Engineer: The target is a MerR family transcriptional regulator from Burkholderiales: MSTHFYTPPDVLEAQALSLEELARACRMDSHWVIERVSTGILQCDAGCDAQNLSAHTSWRFSTHTVIRARRIADLERIFDADPQLAALTADLMEEVRQLRKQIKA
The starting design is a 93-residue minibinder: MSEERRSERLEEILRRLLRFFRKAEEFEEAFEKYKRAGKSNSKFNRLFRKFAEKMKGKPSEDDLEEIIEIAEDFLEVLLELFRLLREESKESS

Structure prediction before any mutation:
């Protein structure tokens, strides 16, 4: 048996992903992520200075962004959906989920 | 939760949904394809009208369940729209 059974604090904290890690989580390539950030569909949560010479390698993405990006990627993949419409739909899915939790928490 | 805090949260949620529906109008081309496919175009328009009517008044806690149901129905329309657009893309198989 393992003495590491309990839930460590890092499971409860937001975990930032790099560009490559986010792309892998979405089952997309890094180019997909770069394009979605450049068009404003995804937000880079950290490391995205406009003056940064190695901008992409320093990008970090919050857990919220990762979950949202995965939903957008799934919609684009499954339905060949327009990226902006996929993002709109992903945002509606999240709003509905949050509202249902609030009604009967 | 105090009534004041609950009211502020409801208003913020409704503002986000209103912005969401306004963005949905920007996708006119997709909705025209949906209309040409003969699918529930009247359902989309009915849902949008019901939402707009709720946002014009002062929404209450009693309205919240109906507003969520409208949002859920709208999500179903969006997913059906995606299926129809994908099927049209595959016509030249």
């Amino acid at each position: 048996m393992s003495t590491h059974f309990y839930t460590p604090p890092d499971v409860l904290e937001a975990q930032a992903l790099s560009l490559e890690e986010l792309a892998r989580a979405c089952r997309m390539d890094s180019h997909w992520v770069i394009e979605r950030v450049s068009t404003g569909i995804l937000q880079c949560d950290a490391g995205c200075d406009a003056q940064n010479l190695s901008a992409h390698t320093s990008w970090r993405f919050s857990t919220h962004t990762v979950i949202r990006a995965r939903r957008i990627a799934d919609l684009e993949r499954i339905f060949d959906a327009d990226p902006q419409l996929a993002a709109l739909t992903a945002d509606l899915m999240e709003e509905v989920r949050q509202l249902r939790k609030q009604i009967k928490a | 939760m105090s009534e004041e805090r609950r009211s502020e949260r409801l208003e913020e949620i409704l503002r986000r949904l209103l912005r969401f529906f306004r963005k949905a109008e920007e996708f006119e081309e997709a909705f025209e394809k949906y209309k040409r496919a003969g699918k529930s175009n009247s359902k989309f328009n009915r849902l949008f009208r019901k939402f707009a009517e709720k946002m014009k008044g002062k929404p209450s806690e009693d309205d919240l369940e109906e507003i969520i149901e409208i949002a859920e129905d709208f999500l179903e329309v969006l997913l059906e729209l995606f299926r129809l657009l994908r099927e049209e893309s595959k016509e030249s198989s």
Where do they meet?

Analyst: Binder helices 1 and 3 lie along a mostly helical stretch of the target. Its hydrophobic strip includes F79, L85, L88, L92, M93, V96, L99 and I103, bordered by charged residues such as E95 and R100. All structures and binding effects here are computed predictions, with no experimental measurements behind them.

Engineer: What do the replacements L17A and A24P do in the first trial?

Analyst: Both sit in binder helix 1, where L17 grazes target L92, E95 and L99, and A24 grazes target L88. The variant is a poorer predicted binder and cannot be placed reliably on the target. Proline may disrupt the helix and alanine may leave a cavity, but their effects are not separated.

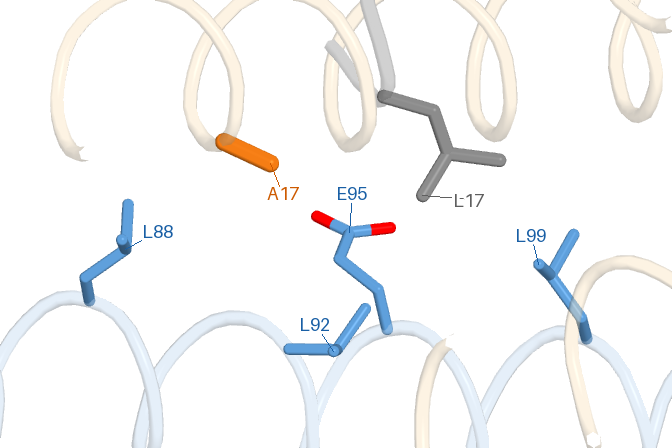
L17A overlaid on the earlier pose, with the old side chain gray, the new one orange, and target L88, L92, E95 and L99 blue. These views use one predicted model apiece and draw its polar contacts as dashes; only those that persist from model to model count as bonds in the text.

Engineer: What about I68G?

Analyst: I68, in binder helix 3, rests against target L99, R100 and I103. The replacement is predicted to impair binding, and the pose becomes uncertain. Glycine probably costs both hydrophobic packing and helix stability.

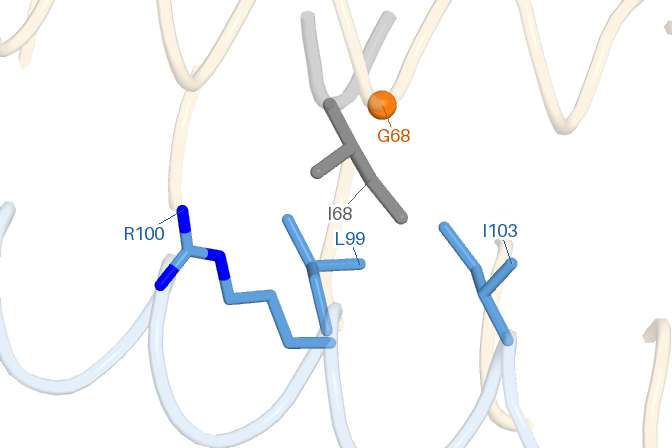
I68G with target L99, R100 and I103.

Engineer: And A71V with L75F?

Analyst: On binder helix 3, A71 lightly contacts target L92 and V96, while L75 sits against target L92 and M93. The predicted effect is negative, with no dependable pose. Enlarging both neighbors may crowd the interface.

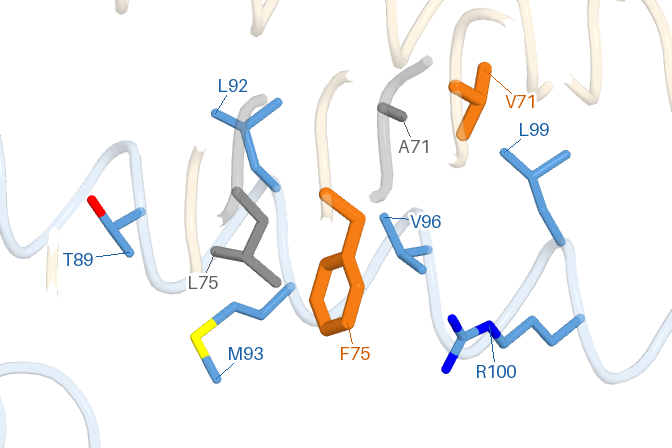
L75F and A71V with target L92, M93 and V96.

Engineer: What does L75I do alone?

Analyst: It replaces the same leucine, against target L92 and M93. This design is predicted to bind far better and becomes the current lead. I75 meets target M93 and V96, and distant binder R9 gains hydrogen bonds to the backbone of target Q102, I103 and A105. Isoleucine has leucine's volume but branches nearer the backbone, so its shape may seat the helices better.

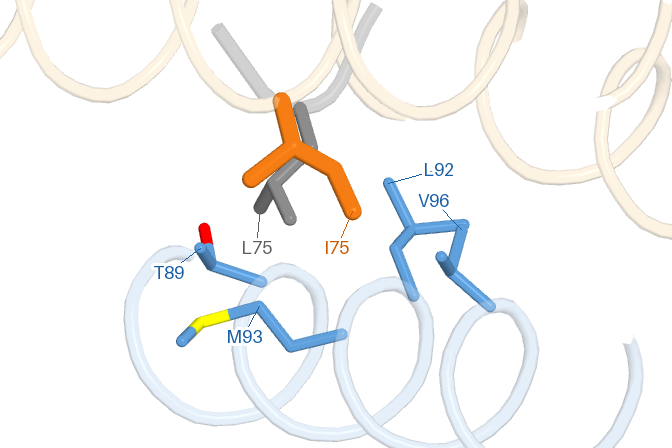
L75I with target T89, L92, M93 and V96.

Engineer: How do A24M and F82S compare with that lead?

Analyst: Binder A24 just reaches target L92, while F82 in helix 3 nestles among target F79, A81, L85 and T89. The pair is predicted to impair binding greatly. M24 finds no stable partner, S82 keeps only target A81, and binder R86 loses its hold on target I78 and F79. Small, polar serine probably leaves that patch poorly covered, though methionine may contribute.

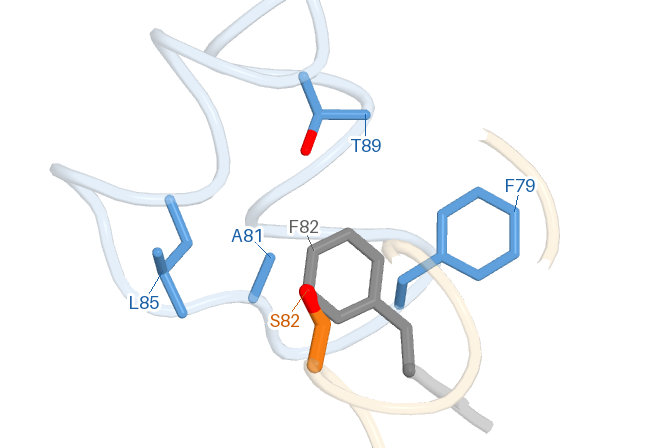
F82S with target F79, A81, L85 and T89.

Engineer: What about E65K with F82V?

Analyst: E65 in binder helix 3 forms a salt bridge with target R100, and F82 covers the patch around target F79. The result is a far poorer predicted binder, with no trustworthy pose. Lysine may repel the arginine, and valine may be too short for the patch; either could be responsible.

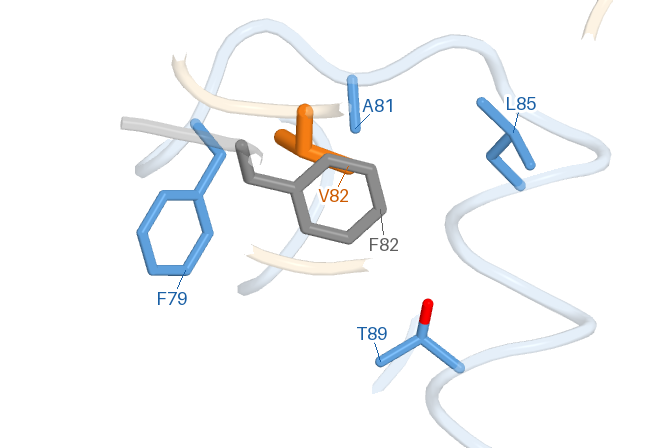
F82V with target F79, A81, L85 and T89.

Engineer: And R16Y, in helix 1?

Analyst: Binder R16 makes a salt bridge with target E95, lies against L99 and hydrogen-bonds to Q102. The variant is predicted to bind worse. Tyrosine still touches target L99 and Q102 but makes neither polar bond, which likely explains the loss.

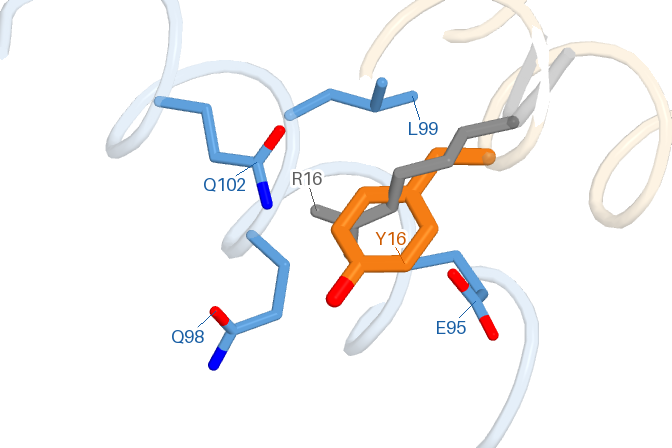
R16Y with target E95, Q98, L99 and Q102.

Engineer: What happens with F82L and S89K?

Analyst: Binder F82 contacts target F79, A81, L85 and T89, while S89, further along helix 3, has no regular partner. The predicted effect is positive, and both replacements join the current lead. L82 packs against target F79 and L85, and K89 engages target D80 through a salt bridge and a backbone hydrogen bond. Binder I13 and F20 gain packing as R9 loses its backbone bonds. Leucine plausibly preserves hydrophobic cover while lysine adds charge pairing, but neither is tested alone.

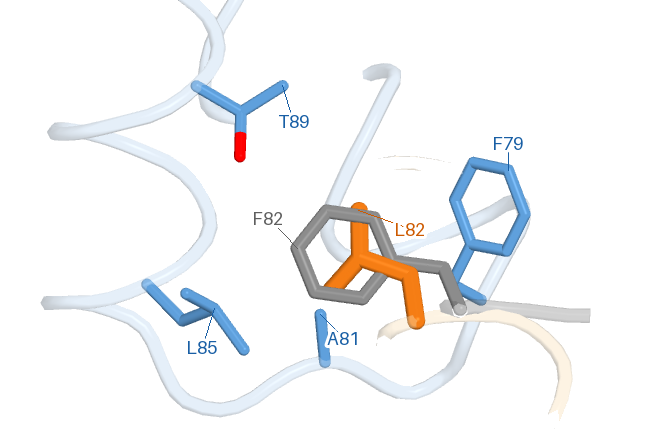
F82L with target F79, A81, L85 and T89.

Engineer: How does K23E fare?

Analyst: K23 in binder helix 1 leans on target L88. Reversing its charge is predicted to impair binding. E23 has no lasting contact, the pose shifts, and binder R16 loses its salt bridge to target E95. Repulsion from nearby target D91 is a possible cause.

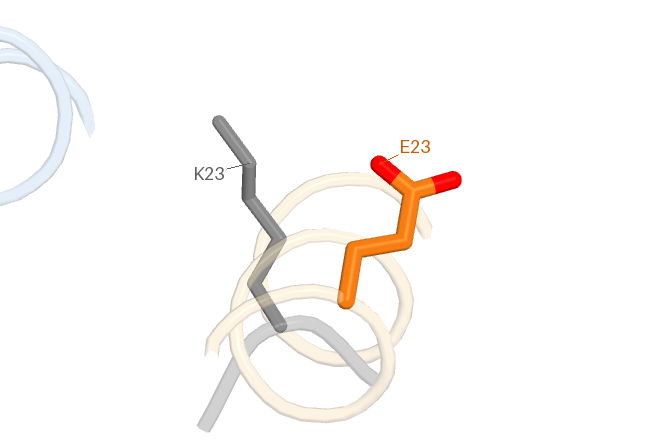
K23E with the old binder overlaid on the new pose, and no target residue close enough to show.

Engineer: What about L78I with L85R?

Analyst: In binder helix 3, L78 contacts target T89, and L85 only brushes the target's own L85. This is a better predicted binder, so the current lead takes both. Binder I78 still meets target T89, and R85 forms a salt bridge with target D82. Binder R9 regains its backbone bonds, while I13 and F20 give up some packing. The gain could reflect the new charge pair, isoleucine's shape or both.

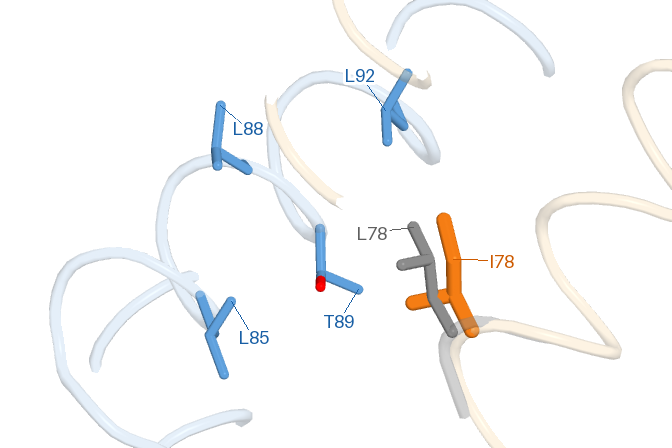
L78I with target L85, L88, T89 and L92.

Engineer: And E26W?

Analyst: E26 in binder helix 1 lies against target L88. The predicted effect is negative. Tryptophan contacts target L85 instead, the binder shifts, and its R9 trades the backbone bonds for a salt bridge with target E95. The bulky ring may force a less favorable seating.

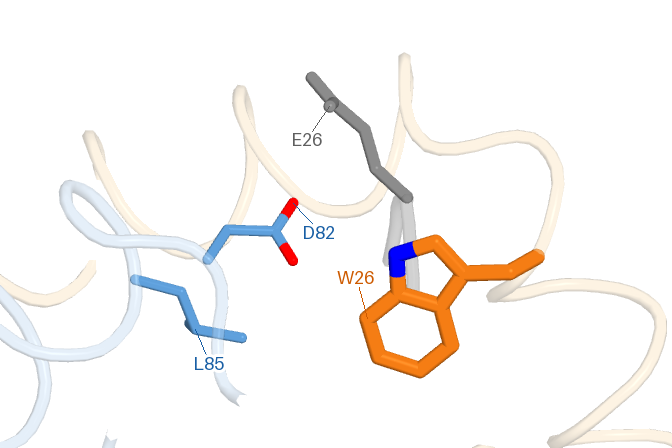
E26W with the old binder overlaid on the new pose, beside target D82 and L85.

Engineer: What does R86K do?

Analyst: R86 in binder helix 3 hydrogen-bonds to the backbone of target I78 and rests on F79. Predicted binding is about the same, so the lead keeps arginine. Lysine retains both interactions and also packs against target I78 and D80, suggesting that either long, positive side chain serves.

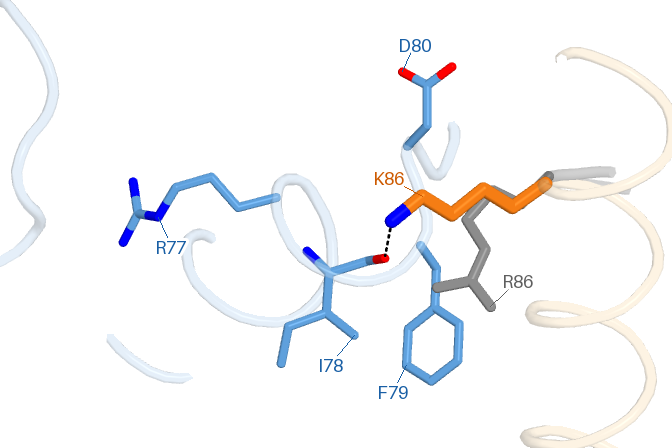
R86K with target R77, I78, F79 and D80.

Engineer: How about I67L with I68L?

Analyst: Binder I67 has no persistent target contact, while I68 touches target L99, R100 and I103. The predicted effect is neutral, and neither is kept. L67 stays out of contact and L68 keeps the same partners, so hydrophobic bulk seems to matter more than branching at 68.

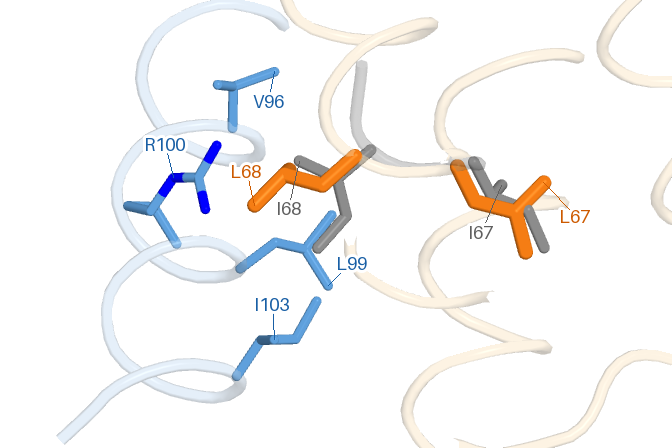
I68L and I67L with target V96, L99, R100 and I103.

Engineer: And S40A with L81I?

Analyst: Neither S40 in binder helix 2 nor L81 in helix 3 consistently touches the target. The variant is predicted to bind worse. The new residues find no stable partners either, so contacts do not explain the result.

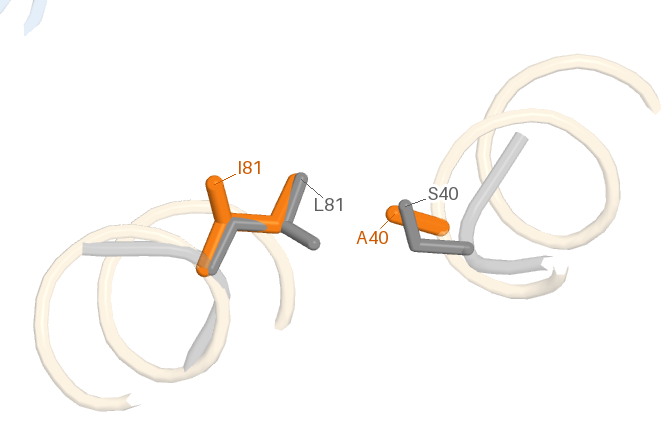
S40A and L81I, with no target residue near enough to show.

Engineer: What comes of F20V with R85S?

Analyst: F20 in binder helix 1 lies on target L92, E95 and V96, and binder R85 pairs with target D82. Predicted binding hardly changes, and the current lead stands. Valine keeps the same partners, serine loses the salt bridge, and binder R19 gains packing against target E95. That bridge may be dispensable, unless the other changes offset its loss.

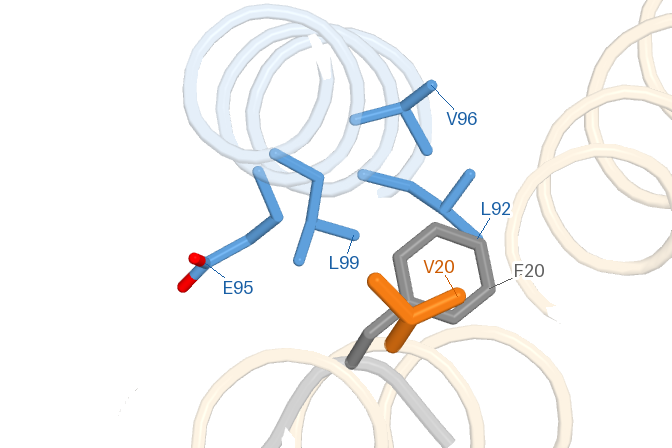
F20V with target L92, E95, V96 and L99.

Engineer: What if I68L and R86K are combined?

Analyst: Binder I68 meets target L99, R100 and I103, and R86 holds target I78 and F79. The combination is predicted to bind about equally well and is not adopted. Those contacts all persist, consistent with both replacements conserving the chemistry.

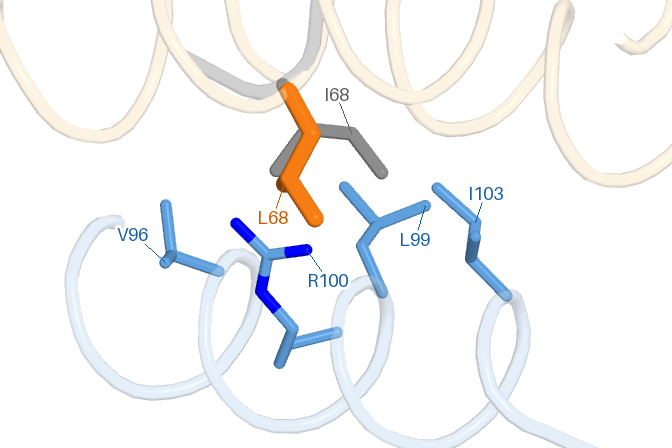
I68L with target V96, L99, R100 and I103.

Engineer: And A24L with R83E?

Analyst: Binder A24 skims target L92, and R83 in helix 3 rests on target F79. Predicted binding is essentially unchanged, so neither carries forward. L24 packs against target L92, E83 still meets target F79, and binder K23 swaps packing on target L88 for a salt bridge with D91. The contact at 83 probably relies on side-chain carbons more than charge.

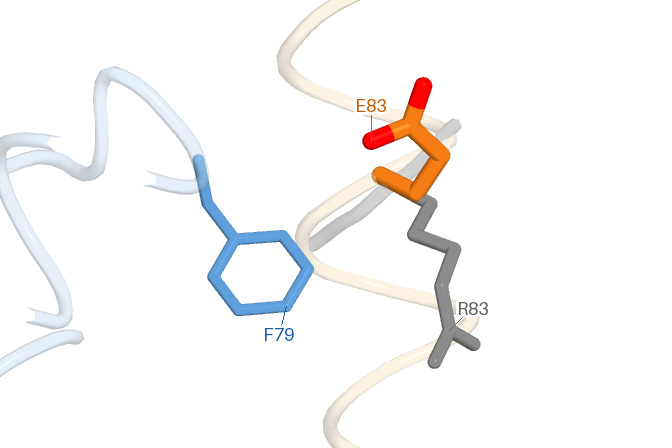
R83E with target F79.

Engineer: What about S7E?

Analyst: S7, early in binder helix 1, has no sustained target contact. The predicted effect is neutral, and serine stays. Glutamate also finds no partner, presumably because it lies outside the interface.

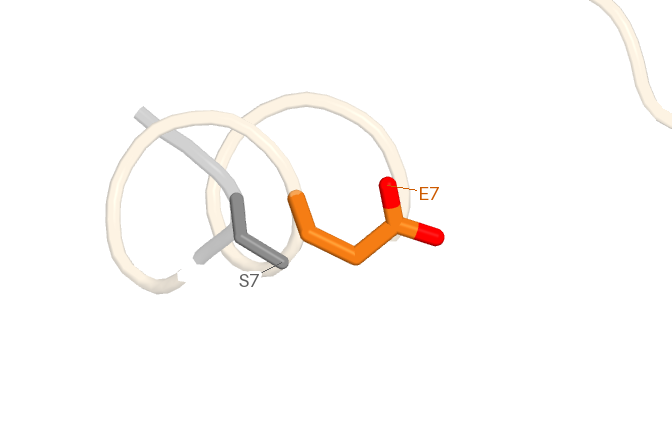
S7E, with no target residue close enough to draw.

Engineer: Which design is best overall?

Analyst: The one carrying L75I, L78I, F82L, L85R and S89K. It is predicted to bind far better than the start, with a confidently modelled interface. Its sequence is: MSEERRSERLEEILRRLLRFFRKAEEFEEAFEKYKRAGKSNSKFNRLFRKFAEKMKGKPSEDDLEEIIEIAEDFIEVILELLRLRREEKKESS

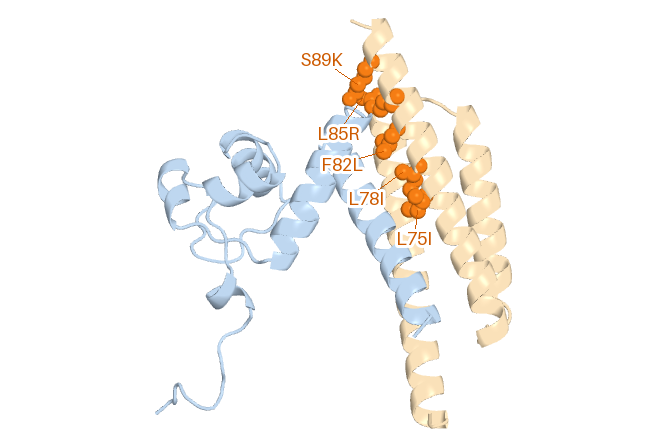
The whole final complex, with the target pale blue, the binder pale orange and side chains that differ from the start as orange spheres.

Engineer: So what does this target want from a binder?

Analyst: The predictions favor well-fitted aliphatic side chains along binder helix 3, facing the target's hydrophobic strip. Isoleucine at 75, against target L92 and M93 in the final model, is the one gain traced to a single replacement. Binder position 68 accepts isoleucine or leucine, 78 carries isoleucine against target T89, and 82 suits leucine or phenylalanine beside target F79 and L85. On helix 1, position 20 covers target L92 and V96 with phenylalanine or, apparently, valine.

Around that core, the predictions favor complementary charges: binder R16 at target E95, K23 near target D91, and E65 and E72 at target R100. Arginine or lysine at binder 86 holds the backbone of target I78. Binder R85 and K89 reach the target's acidic loop at D80 and D82, though their individual worth is unresolved.

The predictions disfavor glycine at binder 68, tyrosine at 16, glutamate at 23 and tryptophan at 26. With less certainty, because these came in pairs, they also argue against serine or valine at 82, lysine at 65, added bulk at 71 and 75, and alanine at 17 with proline at 24.